# Reading mutations in a minibinder against a YkgJ family protein

How can a small helical protein grip a surface made largely of loops? The site on this target, a YkgJ family cysteine cluster protein from Planctomycetota, mixes exposed backbone, aromatic rings and charged side chains. A binder must cover the nonpolar parts while compensating polar groups for the water they lose.

Target sequence: MAKASSPQQQPWYHNGLRFKCTGCGDCCTGSPGYVWVNQAEIDALAKLLDMTPEACEKKYVRHIGIRRSLIELPVSYDCVFLDSKTRKCTVYEARPRQCRTWPFWKSNVRNPENWADTCQACPGSGQGKLHQLEQIQQQLDLVTI

Starting binder, 90 residues: QLEYYPNKPSSSFFYRLFKKKAKEGKVDEIERILSRRSDEELLMIVESLEHLIKKLREDGREEEARKVEKIREKARKRLRKFIERERRNQ

In silico complex, binder last:
């Protein structure tokens, strides 16, 4: 009697994961945090904002040891690029990979328990469009968070 | 294709998750969550725990704040080891 082969060499999410953004805006507001950026991402932001990379970094980026992060607004901790009225990113086309790949970070999908945690904090995770294994893996390969 | 709405990945993800656990009386689950997360996430986690401790104390929830402080110290120790390891591997 043949049994279905164990996916020991495949990730637990080999049948896909569901996600859609609900537009709630919670991910961009509410507490101190970090949006890590590299030089290429700063360059892309600068180009979108019609600034030099140096001016863009001075205005929108903070240094945390050897790493760089976008700044946040002081009291609200909102991302500097969140339009609070529309709840949309004003630099959407130049979003850093951290933002572009959410919720498909390696740590979020490492095991079903971490994915369940992601679903608890992000209402669109676990719902909506089924993203196939290959699509998820492409996102995971873009950035290590 | 991933959702196109302008939703940056949550810099507040850990805070929202930990706050939810605190509201549910499940602060002990925060330590289990920490044990499953990567070294690269520790700085974000430490910041979220700091903010949660601040909010718990503002709300007079001192016992819970002390429990979260113990978890934060575990995260800080792990973060220091990670930073030290990265420096040796340069």
């Amino acid at each position: 009697m043949a049994k279905a082969s164990s996916p020991q060499q495949q990730p637990w999410y080999h049948n896909g994961l569901r996600f859609k953004c609900t537009g709630c805006g919670d991910c961009c507001t509410g507490s101190p945090g970090y949006v890590w950026v590299n030089q290429a991402e700063i360059d892309a932001l600068a180009k979108l904002l019609d600034m030099t990379p140096e001016a863009c970094e001075k205005k929108y980026v903070r240094h945390i040891g050897i790493r760089r992060s976008l700044i946040e607004l002081p009291v609200s901790y909102d991302c500097v690029f969140l339009d609070s009225k529309t709840r949309k990113c004003t630099v959407y086309e130049a979003r850093p990979r951290q933002c572009r790949t959410w919720p498909f970070w390696k740590s979020n999908v490492r095991n079903p328990e971490n994915w369940a945690d992601t679903c608890q904090a992000c209402p669109g995770s676990g719902q909506g469009k089924l993203h196939q294994l290959e699509q998820i893996q492409q996102q995971l390969d873009l950035v290590t968070i | 294709q991933l959702e196109y709405y302008p939703n940056k990945p949550s810099s507040s993800f850990f805070y929202r998750l930990f706050k939810k656990k605190a509201k549910e009386g499940k602060v002990d689950e925060i330590e289990r969550i920490l044990s499953r997360r990567s070294d690269e996430e520790l700085l974000m986690i430490v910041e979220s725990l700091e903010h949660l401790i601040k909010k718990l104390r503002e709300d007079g929830r001192e016992e819970e704040a002390r429990k979260v402080e113990k978890i934060r110290e575990k995260a800080r120790k792990r973060l220091r080891k990670f930073i030290e390891r990265e420096r040796r591997n340069q």

All structures and verdicts on binding here come from computation, not experiment. Each design is made from, and compared with, the current lead, the best design so far. Mutated residues are the binder's, and the partners they touch are the target's.

## Design 1: N7D, F13M, H51E

Problem: Asn7 has no steady partner, Phe13 in helix 1 lies against Trp102, Asp117, Thr118 and Ala121, and His51 in helix 3 touches Ser31, Pro32 and Tyr77. How do N7D, F13M and H51E fare?

Solution: Predicted affinity decreases. The binder shifts and Asp7 hydrogen-bonds to Trp36, but Met13 keeps only Trp102 and Ala121, and Glu51 only Pro32. Reduced packing may outweigh the new bond.

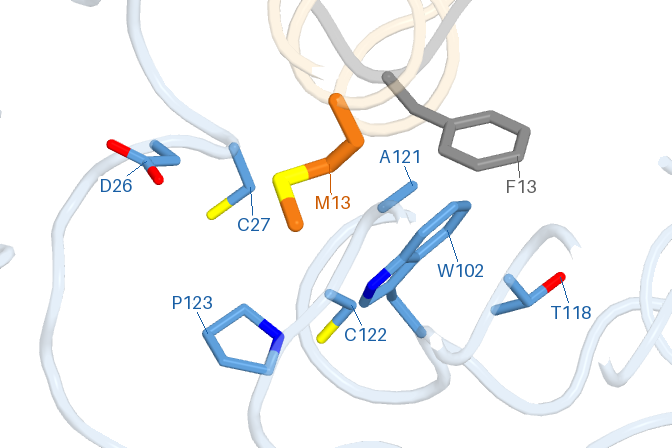
F13M near target Trp102 and Ala121, with the old side chain gray, the new one orange and target residues blue. Only one of the repeated predictions is pictured each time, with dashes for its possible hydrogen bonds; the text counts only contacts that most of the models share.

## Design 2: F13L, K55W, R85E

Problem: Phe13 sits against Trp102 and Ala121, while Lys55 and Arg85 make no lasting contact. What follows from F13L, K55W and R85E?

Solution: The modelled interface improves, and this becomes the current lead. In a shifted pose, Leu13 keeps those partners and adds Asp26, Cys27 and Cys122, while binder Lys8 gains a salt bridge to Glu72. Trp55 and Glu85 remain uninvolved. Branched leucine may fit better, though its contribution is not isolated.

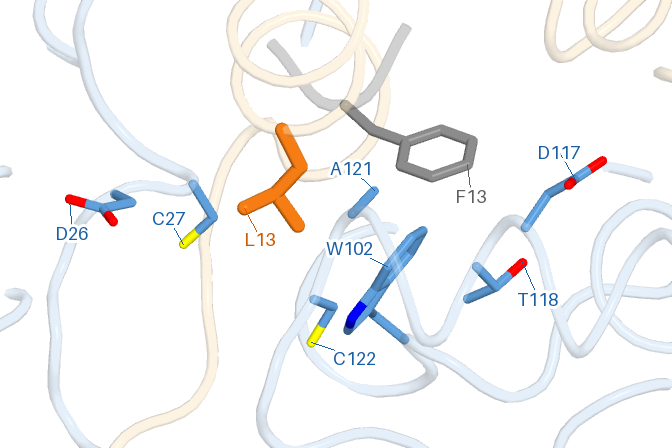
F13L among target Asp26, Cys27, Trp102, Ala121 and Cys122.

## Design 3: N7D, L13M, E47M

Problem: Asn7 touches Cys28, Leu13 spans Cys27 to Trp102, and Glu47 in helix 3 meets Pro32 and hydrogen-bonds to Tyr34. What do N7D, L13M and E47M do?

Solution: The design underperforms in silico. Asp7 bonds to Trp36 in an altered pose, but Met13 leaves Asp26, Cys27 and Cys122. Met47 loses Tyr34, plausibly because its thioether is a poor substitute for a hydrogen-bonding carboxylate.

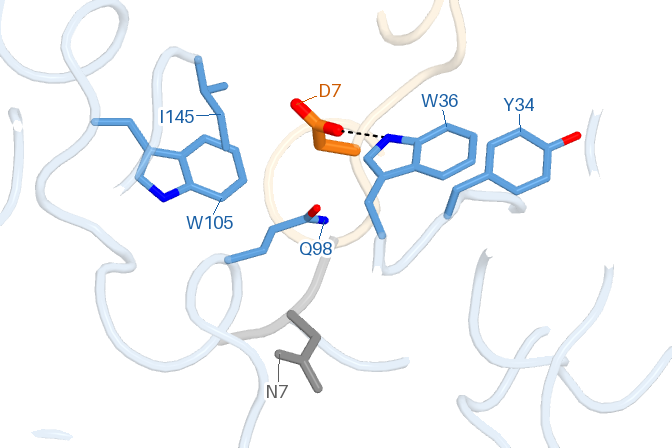
N7D near target Trp36, Gln98 and Trp105, with the old binder laid onto the new pose.

## Design 4: S12Y, E86W

Problem: Ser12 in helix 1 hydrogen-bonds to the backbone of Cys27 and Thr29, and Glu86 pairs with Arg67. What is the effect of S12Y and E86W?

Solution: Predicted affinity decreases sharply. Tyr12 bonds to Asp26 instead, Trp86 finds no steady partner, and the binder moves. The ring probably cannot tuck against the backbone as serine does, and the lost salt bridge may add to the cost.

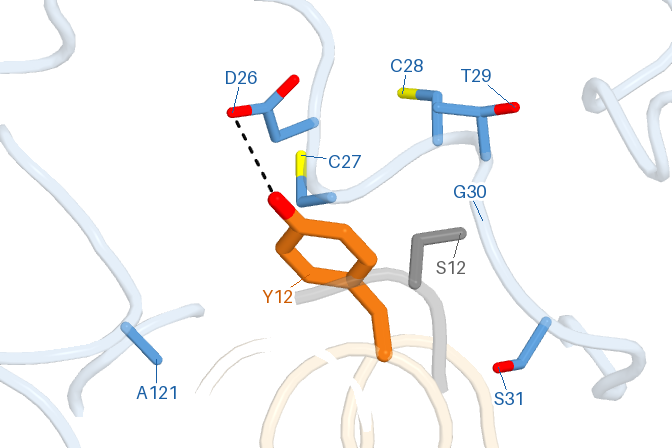
S12Y beside target Asp26, Cys27, Thr29 and Gly30.

## Design 5: R16S, R36G, E86R

Problem: Arg16 in helix 1 bonds to the backbone of Asp26 and Thr29. Arg36 in helix 2 touches Glu113, its backbone bonding to Arg110 and Asn114, and Glu86 pairs with Arg67. How do R16S, R36G and E86R compare?

Solution: Together they are predicted to impair binding. The pose changes, Ser16 reaches only Asp26, Gly36 keeps just the Arg110 bond, and Arg86 is unpaired. Lost reach and a reversed charge are both plausible causes.

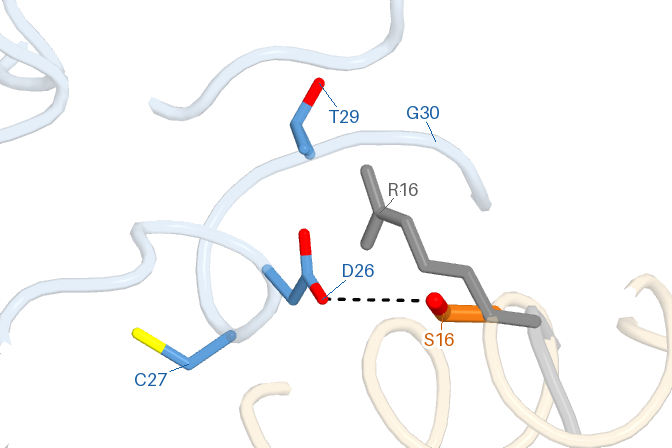
R16S near target Asp26 and Thr29.

## Design 6: N7S, S48A

Problem: Asn7 rests on Cys28, and Ser48 in helix 3 grazes Ser31 and Pro32. Where do N7S and S48A lead?

Solution: The modelled interface deteriorates. Ser7 only brushes Tyr34 and Gln98, Ala48 has no regular partner, and binder Leu13 loses Asp26 and Cys27. The smaller side chains may loosen the fit along these loops.

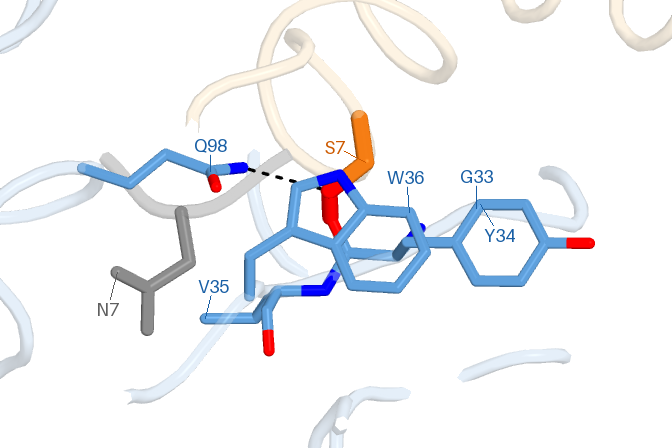
N7S near target Tyr34 and Gln98, with the old binder laid onto the new pose.

## Design 7: P9H, E41D

Problem: Pro9 in helix 1 lies against Trp102 and Trp105. Glu41 in helix 3 touches Trp105 and Ile145 and hydrogen-bonds to Ser107. What happens with P9H and E41D?

Solution: Predicted affinity increases, making this the current lead. His9 keeps both tryptophans, adds Cys27 and Cys99, and hydrogen-bonds to Gln98, while Asp41 retains only Ser107. As the pose shifts, binder Tyr5 settles on Tyr34, Trp36 and Ile64. Histidine's polar ring probably suits a pocket offering both aromatic walls and an amide, though the mutations are not tested separately.

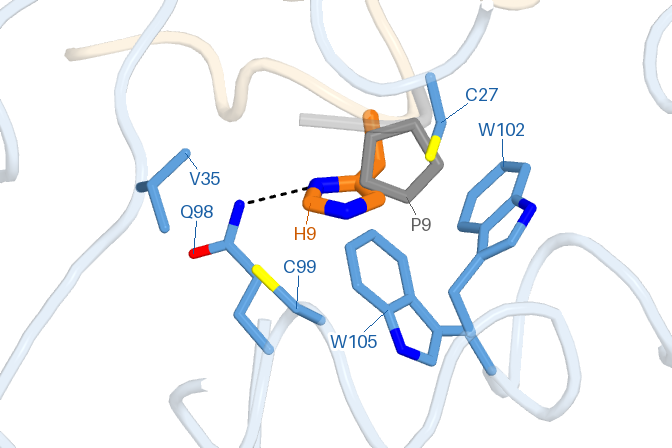
P9H among target Cys27, Gln98, Cys99, Trp102 and Trp105.

## Design 8: L13F, L17M

Problem: Leu13 now contacts Trp102, Thr118 and Ala121, and Leu17, a helical turn away, touches Asp117 and Gln120. What do L13F and L17M bring?

Solution: This pair underperforms in silico. Phe13 adds Asp117, but Met17 loses Gln120, and binder Arg16 exchanges its Asp26 salt bridge for a backbone bond. The larger ring may disturb its neighbours, although methionine could equally be responsible.

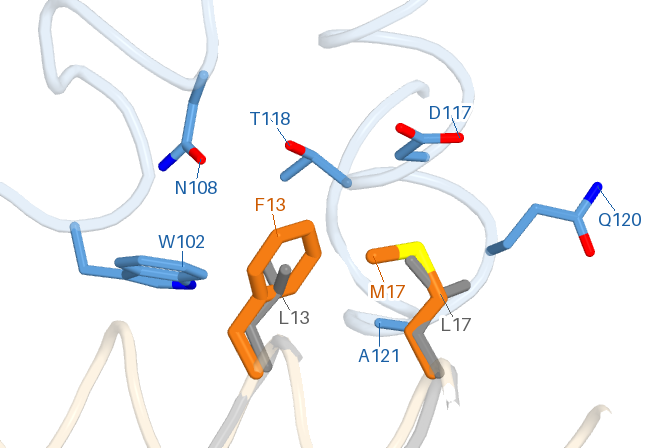
L13F and L17M near target Trp102, Asp117, Gln120 and Ala121.

## Design 9: Y5F, N7P

Problem: In the binder's opening loop, Tyr5 covers Tyr34, Trp36 and Ile64, and Asn7 meets Trp105 and Ile145. How does the design respond to Y5F and N7P?

Solution: Predicted affinity decreases. Both new residues keep the same partners, so local contacts do not explain the result. Elsewhere, binder Glu40 loses its salt bridge to Arg110.

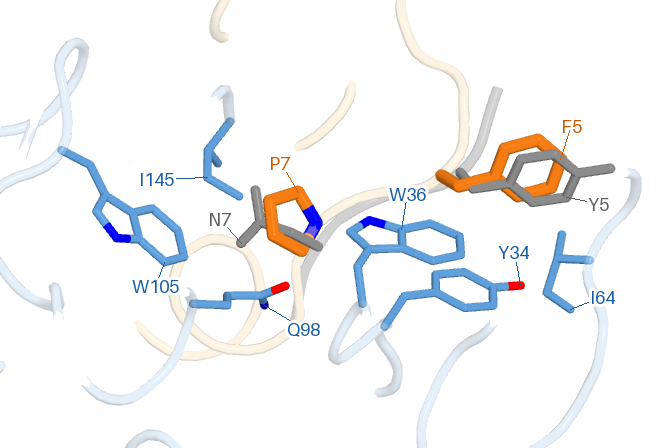
Y5F and N7P against target Tyr34, Trp36, Ile64, Trp105 and Ile145.

## Design 10: R16P, L17M

Problem: Arg16 forms a salt bridge with Asp26 and bonds to the Ala121 backbone, while Leu17 touches Asp117 and Gln120. What results from R16P and L17M?

Solution: The modelled interface deteriorates severely. Pro16 holds nothing, Met17 keeps only Asp117, and binder Leu13 loses Thr118 and Ala121. Proline removes the charge and, lacking a backbone NH, probably strains helix 1.

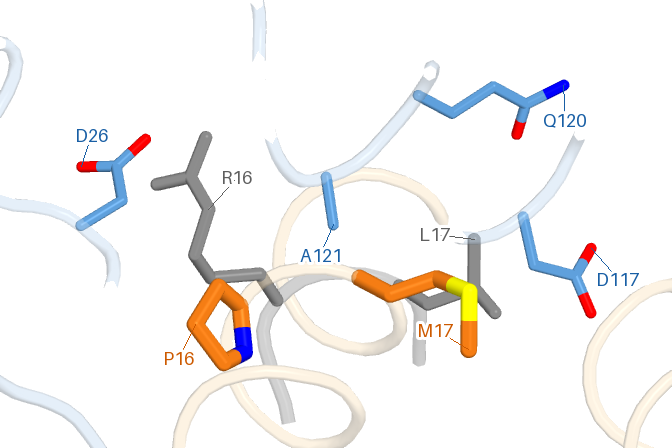
R16P and L17M near target Asp26, Asp117, Gln120 and Ala121.

## Design 11: K8Q, I33R, D41T

Problem: Lys8 lies along Gly33 to Val35, bonds to the backbone of Ser31, Tyr34 and Tyr77, and pairs with Glu72. Ile33 skims Asp117, and Asp41 bonds to Ser107. How do K8Q, I33R and D41T fare?

Solution: They are predicted to impair binding greatly. No reliable pose emerges, so new contacts are unknown. Losing lysine's charge and reach is a reasonable suspect, but any of the three could contribute.

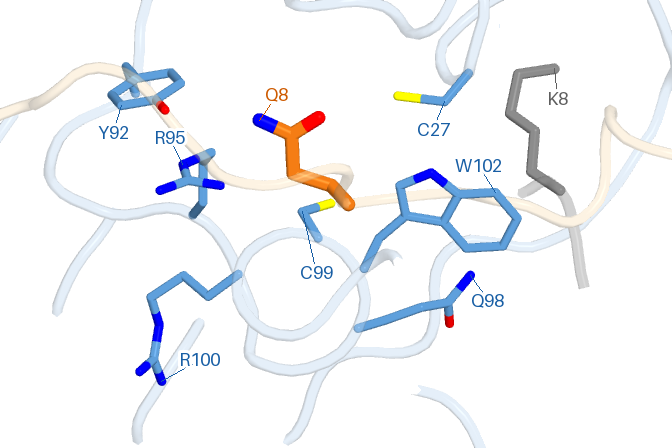
K8Q laid onto the earlier design's pose, with target Cys27, Gln98 and Trp102.

## Design 12: L13Y, R37L, E40I

Problem: Leu13 nestles against Trp102. Arg37, in a loop, bonds to Ser107 and Asn114 and pairs with Asp117, while Glu40 pairs with Arg110. What follows L13Y, R37L and E40I?

Solution: Predicted affinity decreases steeply. The binder repositions, leaving Tyr13 on Arg110, Leu37 without a partner and Ile40 just brushing Arg67. Nonpolar side chains cannot replace the salt bridges, and tyrosine may fit poorly beside Trp102.

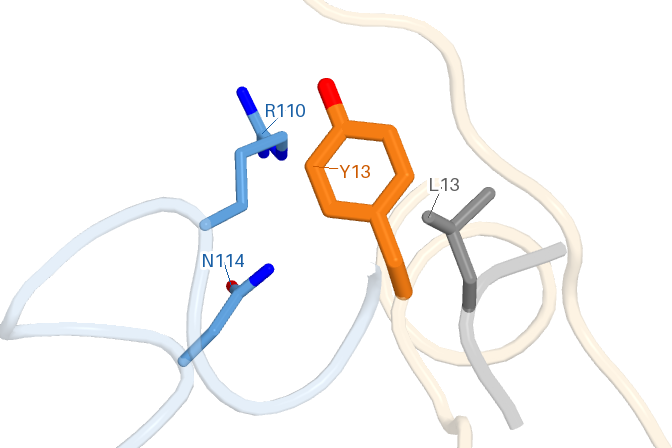
L13Y near target Arg110 and Asn114, with the old binder laid onto the new pose.

## Design 13: L17Y, R36F, E40D

Problem: Leu17 touches Asp117 and Gln120, Arg36 meets Glu113 and pairs with Asp117, and Glu40 pairs with Arg110. What comes of L17Y, R36F and E40D?

Solution: The design underperforms badly in silico, and its placement is too uncertain to assign contacts. Putting aromatic rings by an acidic patch while removing a positive charge is a likely difficulty.

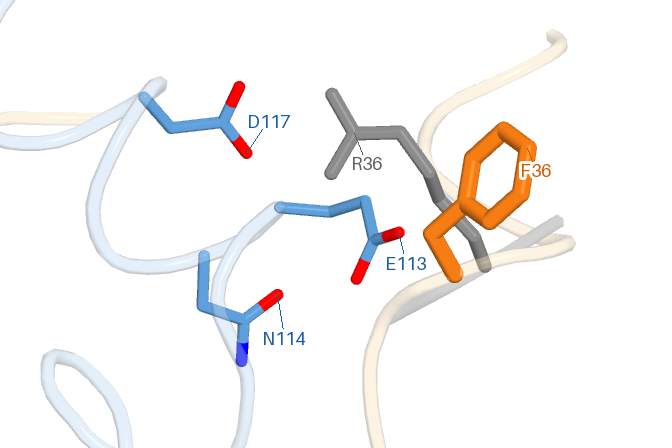
R36F laid onto the earlier design's pose, near target Glu113, Asn114 and Asp117.

## Design 14: R16W, K20T, R37S

Problem: Arg16 pairs with Asp26, Lys20 grazes Gln120, and Arg37 engages Ser107, Asn114 and Asp117. How do R16W, K20T and R37S perform?

Solution: The modelled interface deteriorates markedly. Trp16 lies on Asp26 and Ala121 without polar bonds, and Thr20 and Ser37 make no steady contact. Packing apparently cannot make up for the arginines' charge pairing.

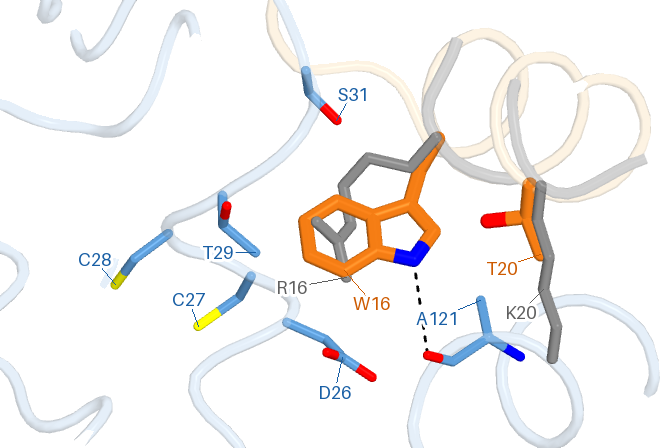
R16W and K20T with target Asp26 and Ala121, the old binder laid onto the new pose.

## Design 15: Y15L, K54E

Problem: Tyr15 in helix 1 covers Gly30 and Ser31, and Lys54 has no stable partner. What changes with Y15L and K54E?

Solution: Predicted affinity decreases. Leu15 scarcely reaches that loop, Glu54 stays free, and binder His51 loses Gly30 and Tyr77. A flat ring probably covers this exposed backbone better than leucine does.

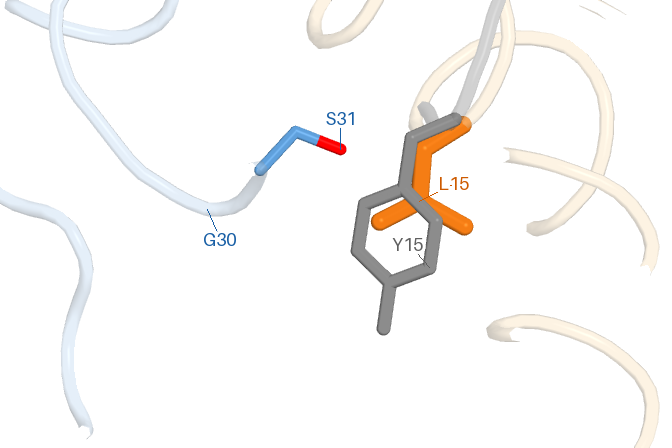
Y15L beside target Gly30 and Ser31.

## Design 16: S11P, L13A, R36Q

Problem: Ser11 brushes Ser31 and Pro32, Leu13 contacts Trp102, Thr118 and Ala121, and Arg36 pairs with Asp117. What is expected of S11P, L13A and R36Q?

Solution: The trio is predicted to impair binding heavily, and no trustworthy pose is found. Alanine may leave a cavity, glutamine cannot form the salt bridge, and proline may distort helix 1.

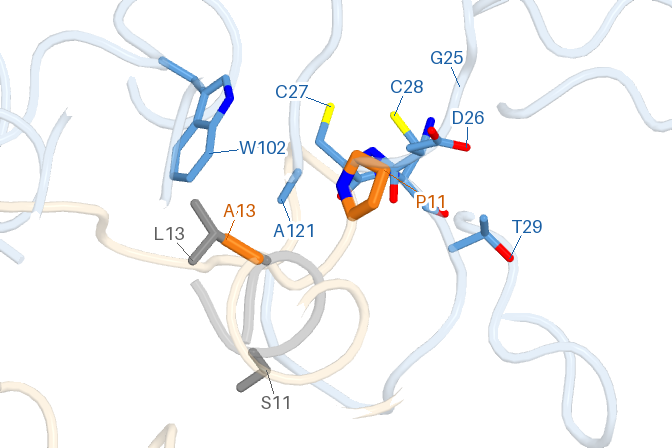
S11P and L13A laid onto the earlier design's pose, near target Cys27, Trp102 and Ala121.

## Design 17: Y5W, P6R, H9S

Problem: Tyr5 covers Tyr34, Trp36 and Ile64, Pro6 pairs its backbone with that of Tyr34, and His9 fills the pocket by Gln98 and Trp102. How do Y5W, P6R and H9S compare?

Solution: The design underperforms in silico. Trp5 gains a backbone bond to Trp36 but loses Ile64, Arg6 preserves proline's contacts, and Ser9 touches only Trp102. The underfilled pocket is the likeliest cause.

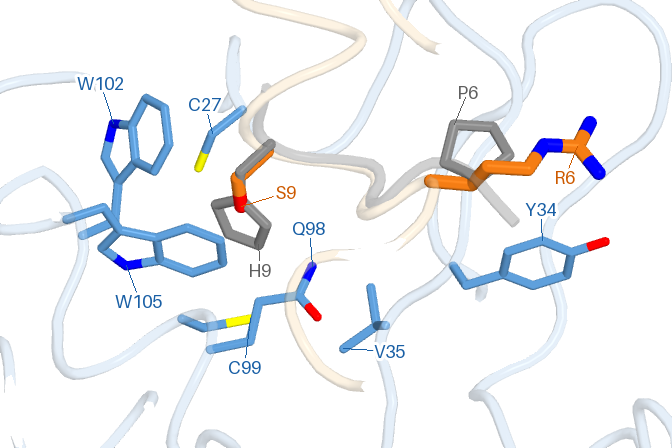
P6R and H9S near target Tyr34, Gln98, Trp102 and Trp105.

## What this target wants from a binder

Design 7 is the best overall, carrying P9H, F13L, E41D, K55W and R85E. Its modelled interface is confident and greatly improves on the start.

Final binder: QLEYYPNKHSSSLFYRLFKKKAKEGKVDEIERILSRRSDEDLLMIVESLEHLIKWLREDGREEEARKVEKIREKARKRLRKFIEEERRNQ

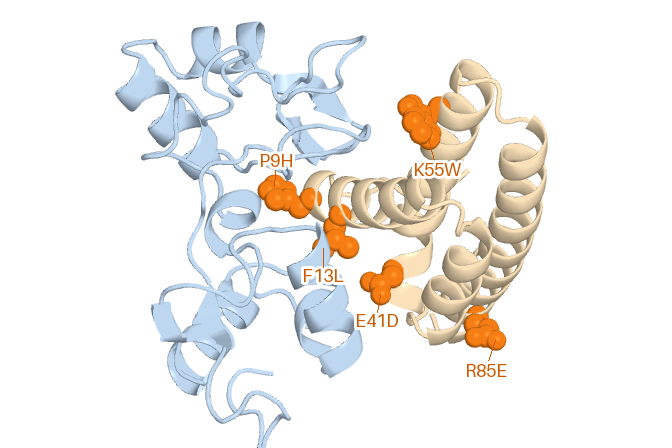
The final complex, with the target pale blue, the binder pale orange and side chains that differ from the start as orange spheres.

Because mutations come in groups, individual preferences are inferences. The predictions favor an interface centred on helix 1: a polar ring at position 9 between target Gln98 and Trp102, leucine at 13 against Trp102 and Ala121, a small hydrogen-bonding residue at 12, and a flat ring at 15 over Gly30 and Ser31. Binder Tyr5 and His51 extend the packing on target Tyr34 and Pro32, respectively.

Around this core, they favor complementary charges: binder Lys8 for target Glu72, Arg16 for Asp26, Arg36 and Arg37 for Asp117, and Glu40 for Arg110. They disfavor designs that remove those charges, put bulk at 12, shrink 9 or 13, or introduce proline at 11 or 16.